An arginine on a helix of small ribosomal subunit protein bS20, from Bacteria division WOR-3, lay at the heart of the site, where it hydrogen-bonded to the CDR1 backbone of a starting nanobody. All structures and binding effects described here were computed rather than measured.

Target sequence: MLAKKSISSLKRERQNKRRRVRNRSRRAALKTALKRFQTVKSKAEAEKLLDDVQSTIDRSARHNIIHRNTARRLKSRIAREVAQLH

Starting nanobody: QVQLQESGGGLVQAGGSLRLSCAASGRTSTIQAMGWFRQAPGKEREFVAAVDLLGGGTYYADSVKGRFTISRDNAKNTVFLQMNSLKPEDTAVYYCAGSLDAEGILPEEDVDYWGKGTQVTVSS

Here is the predicted structure of the unmutated complex.
């Protein structure tokens, strides 16, 4: 038994789908940057990636993919790890 | 590379307790959530519990609320699952899971790292 959908309901469904696709793409970009950081083996490599990773984290916060406080804590943890690398 | 290693599984009688541990090694600063899934024979893997490593929130499947407690040791990047009042239905391989995404419950498709699993068997 199929419910008849209104035009506004179909518009809302299309808008929700587009938002989900955009959010997945932005999450994928964040995950890609974090995975690149995880594969570096030396402090020198990590320092080269640090600006890019932190910029990606900041962009993720601006797009509400992660909360501002989460972004701040994540950047702090990453910077501390880099400082402790050899 | 991040690696997850579970321990603490075993055989226990119904009503008993077990404590699972999951140690994360490697560059763990990027892991935002850790948790547990389980898979019984012939069934799909299902979410059990998760903790947000940045904000501290905890989340549980309805089937384990009140019986299981997830906790963490921030100093060692270790997450624990205290399982009390165990039932035969809790019998499964329990997998540690880690994610680079800290938003909410840990959907299986968002898990980035899996442990190899530890068997929990609850006898009646």
């Amino acid at each position: 038994m199929l419910a008849k959908k209104s035009i506004s309901s179909l518009k809302r469904e299309r808008q929700n789908k587009r938002r989900r696709v955009r959010n997945r793409s932005r999450r994928a970009a964040l995950k890609t940057a974090l995975k690149r950081f995880q594969t570096v083996k030396s402090k020198a490599e990590a320092e080269k990636l640090l600006d890019d990773v932190q910029s990606t984290i900041d962009r993720s916060a601006r797009h509400n993919i992660i909360h501002r406080n989460t972004a701040r804590r994540l950047k702090s943890r990453i910077a501390r790890e880099v400082a402790q690398l050899h | 590379q991040v690696q997850l290693q579970e321990s603490g599984g075993g055989l226990v009688q119904a009503g008993g307790s077990l404590r699972l541990s999951c140690a994360a090694s490697g560059r763990t600063s990027t892991i935002q959530a850790m948790g547990w899934f389980r898979q019984a024979p012939g069934k799909e893997r299902e979410f059990v519990a998760a903790v947000d490593l940045l904000g501290g929130g905890t989340y549980y499947a309805d089937s384990v609320k009140g019986r299981f407690t997830i906790s963490r040791d921030n100093a060692k990047n270790t997450v624990f699952l205290q399982m009390n009042s165990l039932k035969p239905e809790d019998t499964a391989v329990y997998y540690c899971a880690g994610s680079l995404d800290a938003e909410g419950i840990l959907p299986e498709e968002d898990v980035d790292y899996w442990g190899k699993g530890t068997q929990v068997t609850v006898s009646s």

Numbering is sequential along each chain and follows no antibody scheme. That arginine, target R77, adjoined a patch formed by L34, F37, I78 and E81, which CDR1 covered. CDR2 reached target R73, while CDR3 faced the basic target residues R27, K31 and K35. Every swap was in the binder, and each variant was compared with the parent, the best design up to that point.

S29W was predicted to weaken binding. In CDR1, the serine had nestled against target R77, I78 and E81, hydrogen-bonding to E81 and, through its backbone, to R77. The variant could not be placed reliably, perhaps because an indole ring was too large for this space.

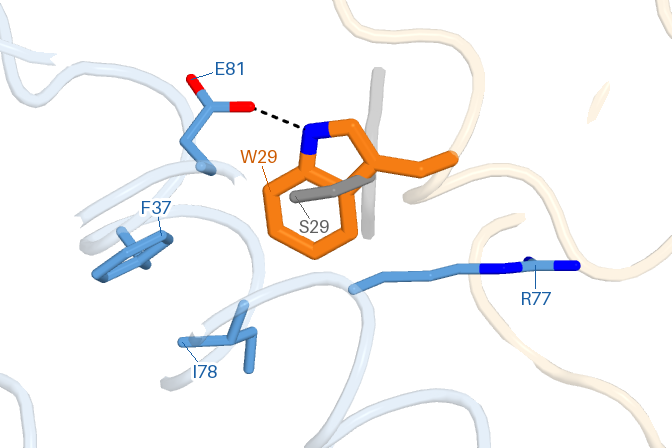
S29W beside target F37, R77, I78 and E81, with the old side chain gray, the new one orange and target residues blue. Here and below, any dashes link polar atoms that lie close in one sampled model; the text counts only contacts that most of the models share.

With L100A in CDR3, predicted binding weakened. The leucine had rested on target K31, L34 and K35, and no dependable pose emerged without it. Alanine was probably too short to cover L34 and the nonpolar stems of the lysines.

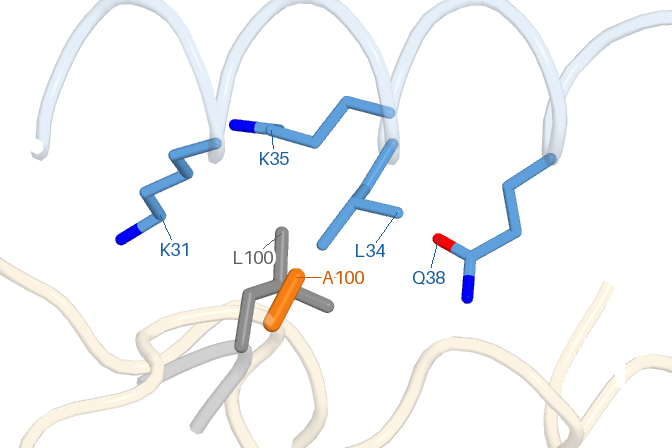
L100A with target K31, L34, K35 and Q38.

The S29T/D110E variant was expected to bind more weakly. Threonine added a methyl branch near target I78 and E81, while glutamate lengthened a CDR3 residue whose backbone had bonded to target K31. The resulting geometry was uncertain, and neither swap could be singled out.

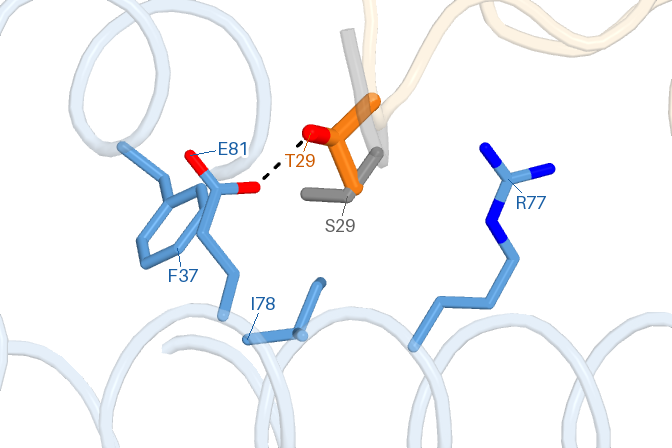
S29T with target F37, R77, I78 and E81.

S29A was predicted to strengthen binding greatly and was carried forward. Alanine kept the packing against target R77, I78 and E81, while the serine's hydrogen bonds gave way to a backbone bond with E81. Binder T28 also gained a backbone bond to E81, binder R27 bonded to the backbone of target F37, and binder L54 reached target T70, although binder D101 lost its salt bridge to target R27. Removing the hydroxyl may have let the CDR1 main chain settle more snugly against the helix.

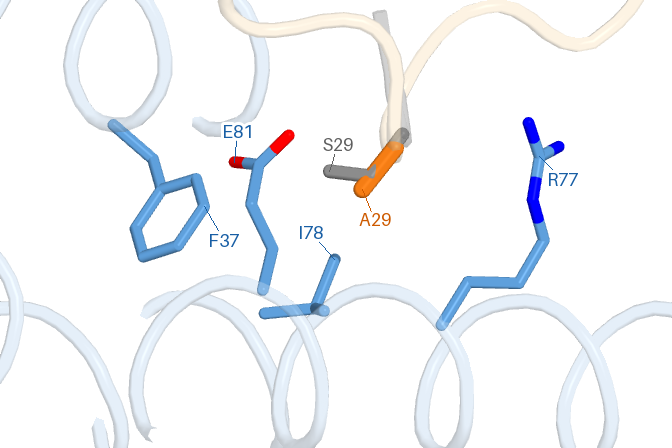
S29A with target F37, R77, I78 and E81.

On this new parent, L54Q sharply weakened computed binding. The CDR2 leucine had lain against target T70, L74 and R77, its backbone bonded to R73. Glutamine gave no trustworthy pose, suggesting that a polar amide was a poor substitute on the nonpolar parts of those side chains.

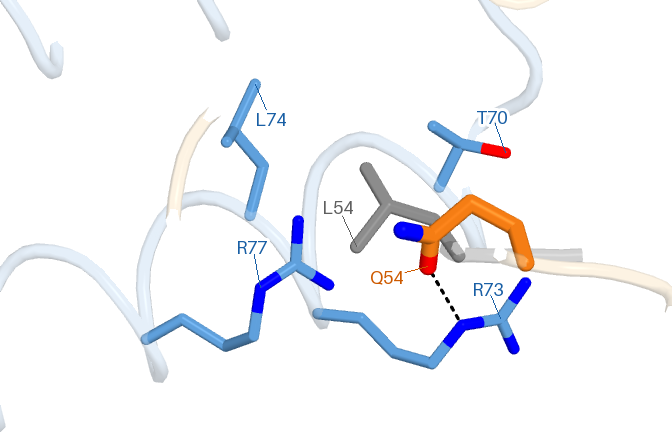
L54Q with target T70, R73, L74 and R77.

D110T strengthened predicted binding and joined S29A in the parent. Both the old and new CDR3 residues bonded to target K31 through the backbone, so the contacts did not explain the gain.

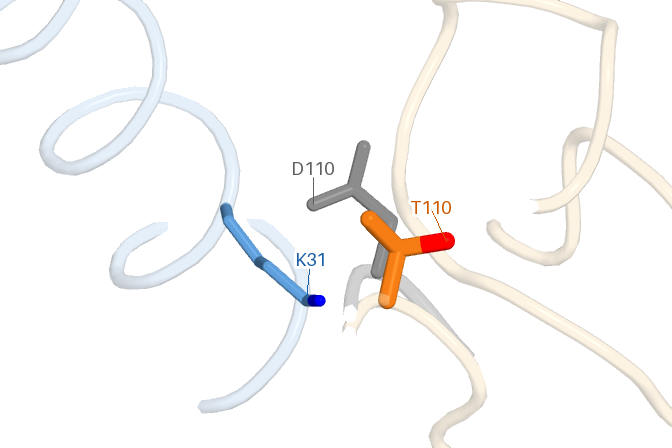
D110T with target K31.

Much weaker binding was predicted for T30Y. The CDR1 threonine had fitted against the hydrophobic target residues L34, F37 and I78. Tyrosine left L34, extended to Q38 and E81 and hydrogen-bonded to E81, while binder R27 gained a bond to the backbone of target Q38. The added polar contacts apparently could not replace the fit of a compact side chain.

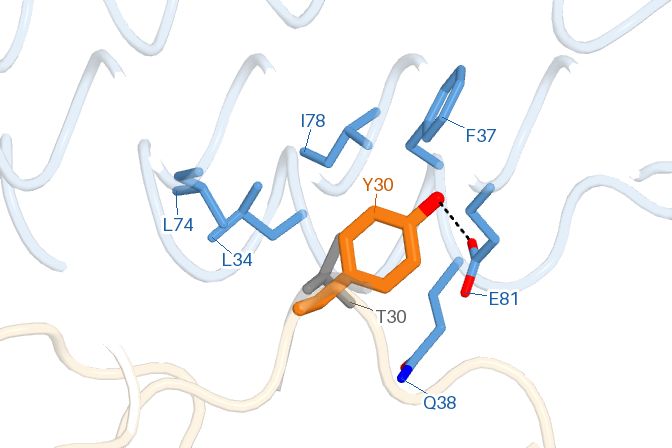
T30Y with target L34, F37, Q38, L74, I78 and E81.

T28P/L100K was predicted to weaken binding severely. The backbone of binder T28 had bonded to target R77 and E81, and binder L100 had leaned on target K31 and K35. No reliable arrangement was found. Proline removed a backbone NH and lysine brought positive charge to a basic patch, so either could have been responsible.

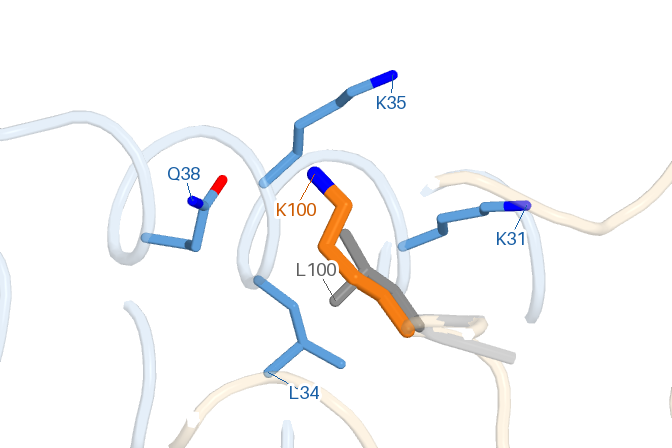
L100K, with the variant overlaid on the earlier design's pose, beside target K31, L34, K35 and Q38.

A29N greatly weakened modelled binding. Where alanine had sat against target R77, I78 and E81, asparagine left the complex poorly defined. Together with the tryptophan and serine results, this suggested room for little more than a methyl group.

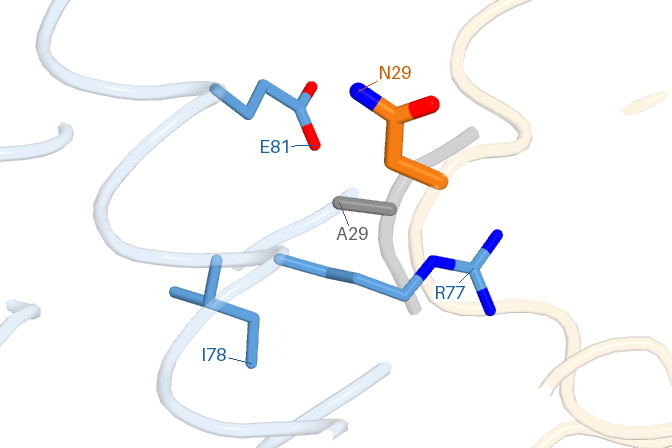
A29N with target R77, I78 and E81.

For L54R, the prediction was far weaker binding. The leucine had contacted target T70, R73, L74 and R77, and its replacement could not be positioned with confidence. Repulsion from the target arginines was plausible, but the similar result with neutral glutamine pointed to lost hydrophobic packing as a shared cause.

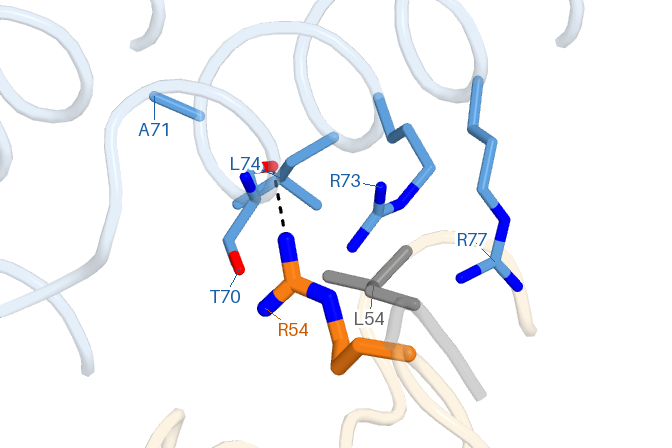
L54R with target T70, A71, R73, L74 and R77.

R27H, in the binder's CDR1, was expected to weaken binding substantially. Arginine had bonded to the backbone of target F37 and V40, formed a salt bridge with E81 and packed against Q38 and L85. Histidine kept much of the packing and the V40 bond, but lost F37 and offered E81 a hydrogen bond in place of the salt bridge. Elsewhere, binder T30 gained a bond to target Q38 and binder T110 lost its bond to target K31. Arginine's reach and charge probably both mattered.

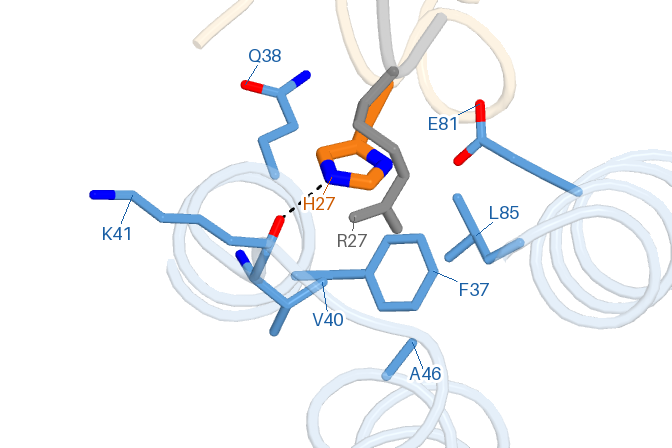
R27H with nearby target residues, including F37, Q38, V40, E81 and L85.

Computed binding weakened with L100F. Phenylalanine retained the leucine's contacts with target K31 and K35 and added Q38. The contacts alone did not account for the decline, though a rigid ring may have matched this surface less well.

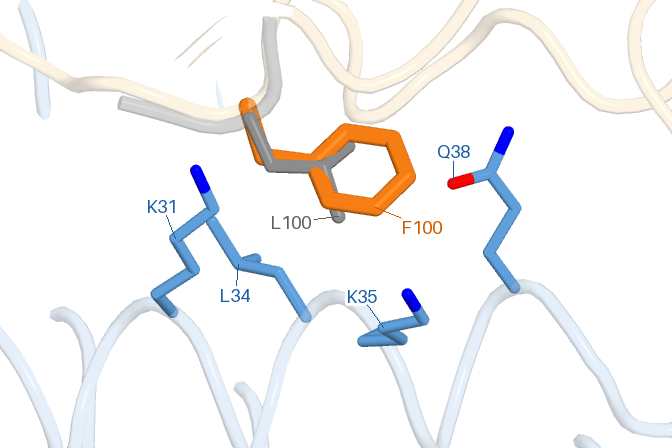
L100F with target K31, L34, K35 and Q38.

L53V/L100Q left predicted binding essentially unchanged and was not kept. Binder position 53, in CDR2, only grazed target R77 with either residue. Glutamine traded the leucine's packing on target K31 and K35 for glancing contact with L34, K35 and Q38, and binder R27 gained a bond to the Q38 backbone. An uncharged residue of roughly leucine's size thus seemed tolerable, at least alongside L53V.

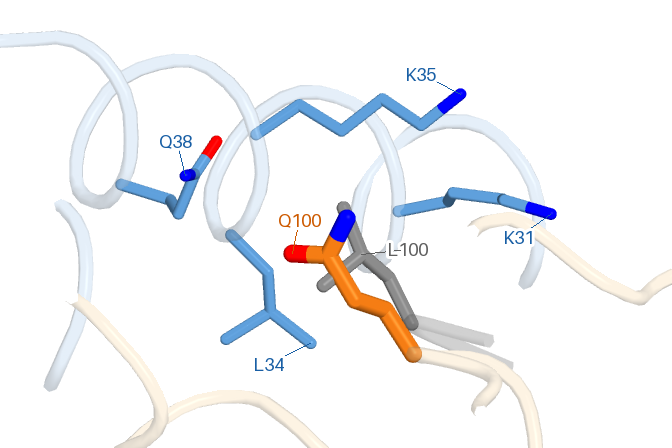
L100Q with target K31, L34, K35 and Q38.

A29S/D101I was predicted to weaken binding. In CDR3, isoleucine packed against target R27, L30 and K31, where aspartate had merely brushed K31. In CDR1, however, binder residues 29 and 30 lost target I78, binder T28 lost its bond to E81, and binder R27 exchanged packing on L85 for V40, while binder T30 picked up Q38. This was consistent with the hydroxyl unseating the loop, although the swaps were not separated on this parent.

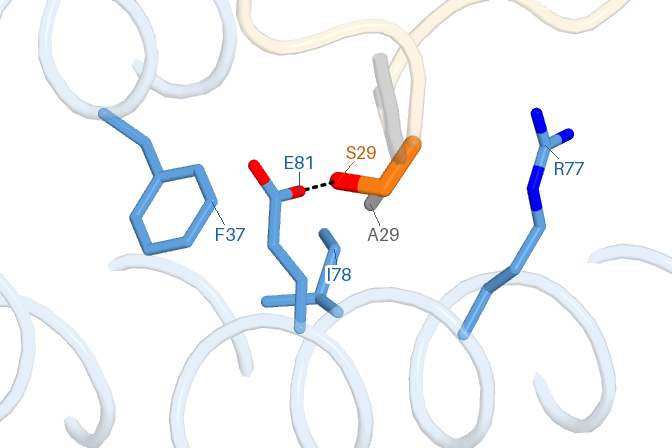
A29S with target F37, R77, I78 and E81.

Modelled binding weakened steeply for R27V/L100Y, which had no well-defined pose. Valine could not reproduce the arginine's bonds to target F37, V40 and E81, and tyrosine put a ring where leucine had met target K31 and K35. Earlier single swaps at both positions made either a plausible cause.

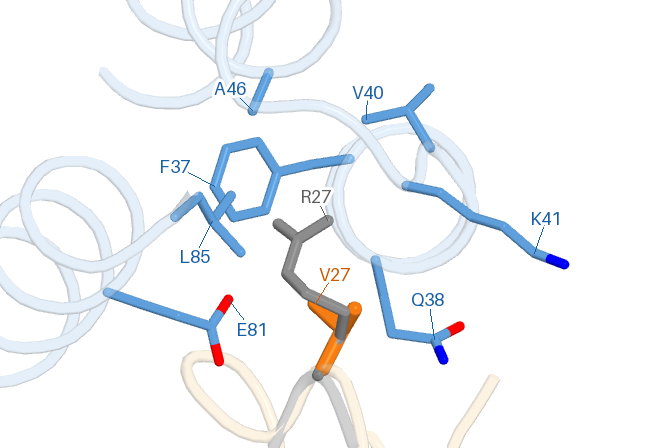
R27V, with the variant overlaid on the earlier design's pose, near target F37, Q38, V40, E81 and L85.

D101E/E103R was predicted to strengthen binding, and both CDR3 swaps entered the parent. Whereas aspartate had scarcely reached target K31, the longer E101 packed against it and formed a salt bridge. Binder position 103 gave up its packing and salt bridge with target R27 and placed a like charge nearby. The new K31 pairing may have outweighed that apparent cost, but neither swap was tested alone.

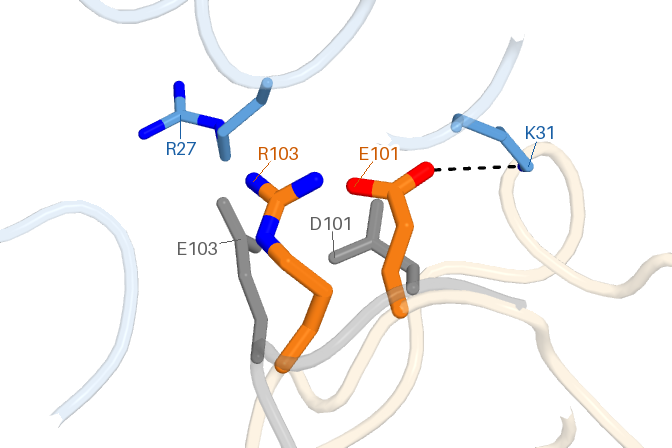
D101E/E103R with target R27 and K31.

With A29S/R103D, binding was expected to weaken greatly. Aspartate removed the like charge near target R27 but found no stable partner. Serine restored the starting bonds to target R77 and E81, and binder T30 bonded to Q38. Meanwhile, binder T28 and T110 lost backbone bonds to target E81 and K31, respectively, and binder L54 lost T70. The pattern partly reversed that of S29A, though R103D may also have contributed.

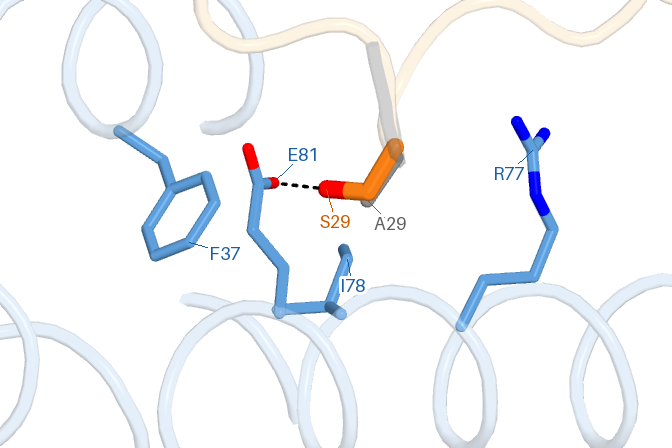
A29S with target F37, R77, I78 and E81.

L100K alone greatly weakened predicted binding. The leucine had covered target K31, L34 and K35, and the lysine variant yielded no credible placement. Repulsion from the target lysines was a likely reason, and the earlier T28P/L100K result need not have depended on proline.

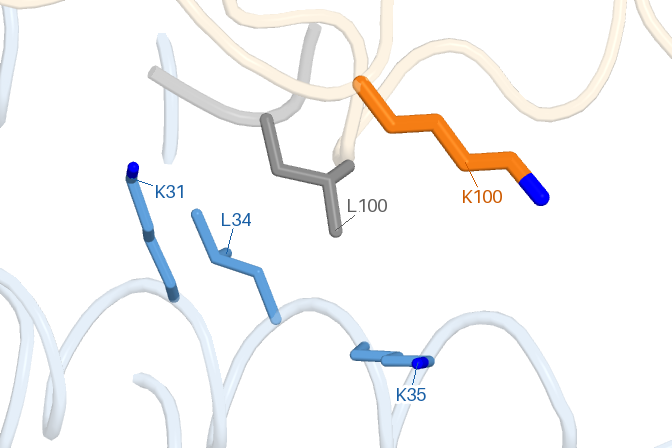
L100K with target K31, L34 and K35.

G55A made no appreciable difference to computed binding, so the parent was retained. The CDR2 glycine had skimmed target R73, and alanine made only faint contact with T70 and R73, while binder A29 gained a backbone bond to target R77. The position appeared peripheral enough to accept a methyl group without benefit.

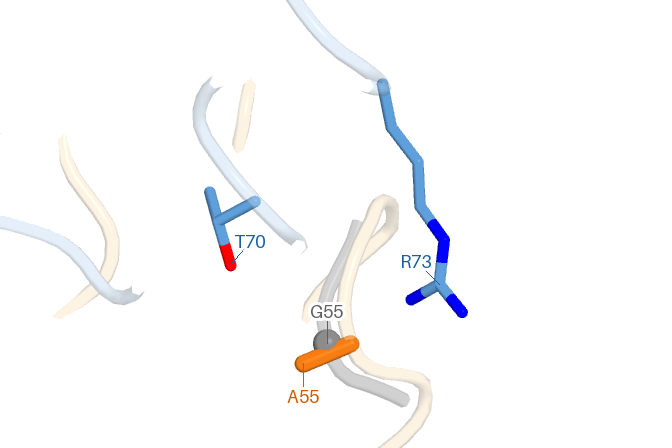
G55A with target T70 and R73.

The best design overall was S29A/D101E/E103R/D110T, which had a confidently modelled interface and was predicted to bind far more strongly than the starting nanobody.

Final sequence: QVQLQESGGGLVQAGGSLRLSCAASGRTATIQAMGWFRQAPGKEREFVAAVDLLGGGTYYADSVKGRFTISRDNAKNTVFLQMNSLKPEDTAVYYCAGSLEARGILPEETVDYWGKGTQVTVSS

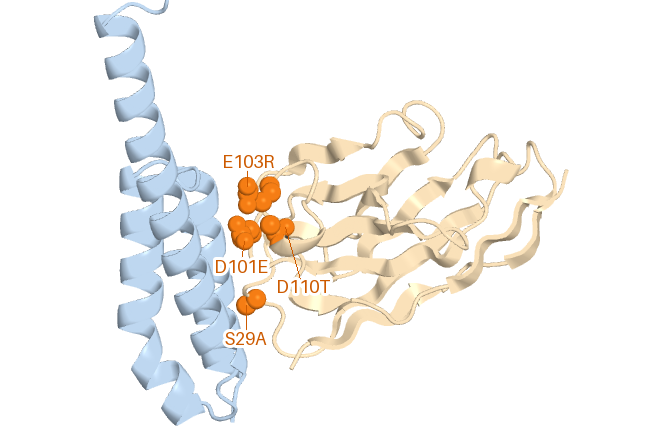
The final complex, with the target pale blue, the binder pale orange and side chains that differ from the start as orange spheres.

The predictions favored a binder whose CDR1 backbone lay close enough to bond to target R77 and E81. That went with alanine at binder position 29, a compact threonine at 30 against target L34, F37 and I78, and an arginine at 27 that could both pair with target E81 and reach the backbone of F37 and V40. Leucine was preferred at binder position 54, against target T70, L74 and R77, and a medium-sized, uncharged residue such as leucine at 100. Target K31 was held by binder E101, D112 and the backbone of T110, although the benefit of T110 was unexplained and that of E101 was seen only together with R103.

The predictions disfavored anything larger than alanine at binder position 29, a bulky ring at 30, a shorter replacement for arginine at 27, polar or charged residues at 54, and very small, aromatic or positive residues at 100. Extra contacts often accompanied weaker predicted binding, so a close fit appeared to matter more than touching more of the target.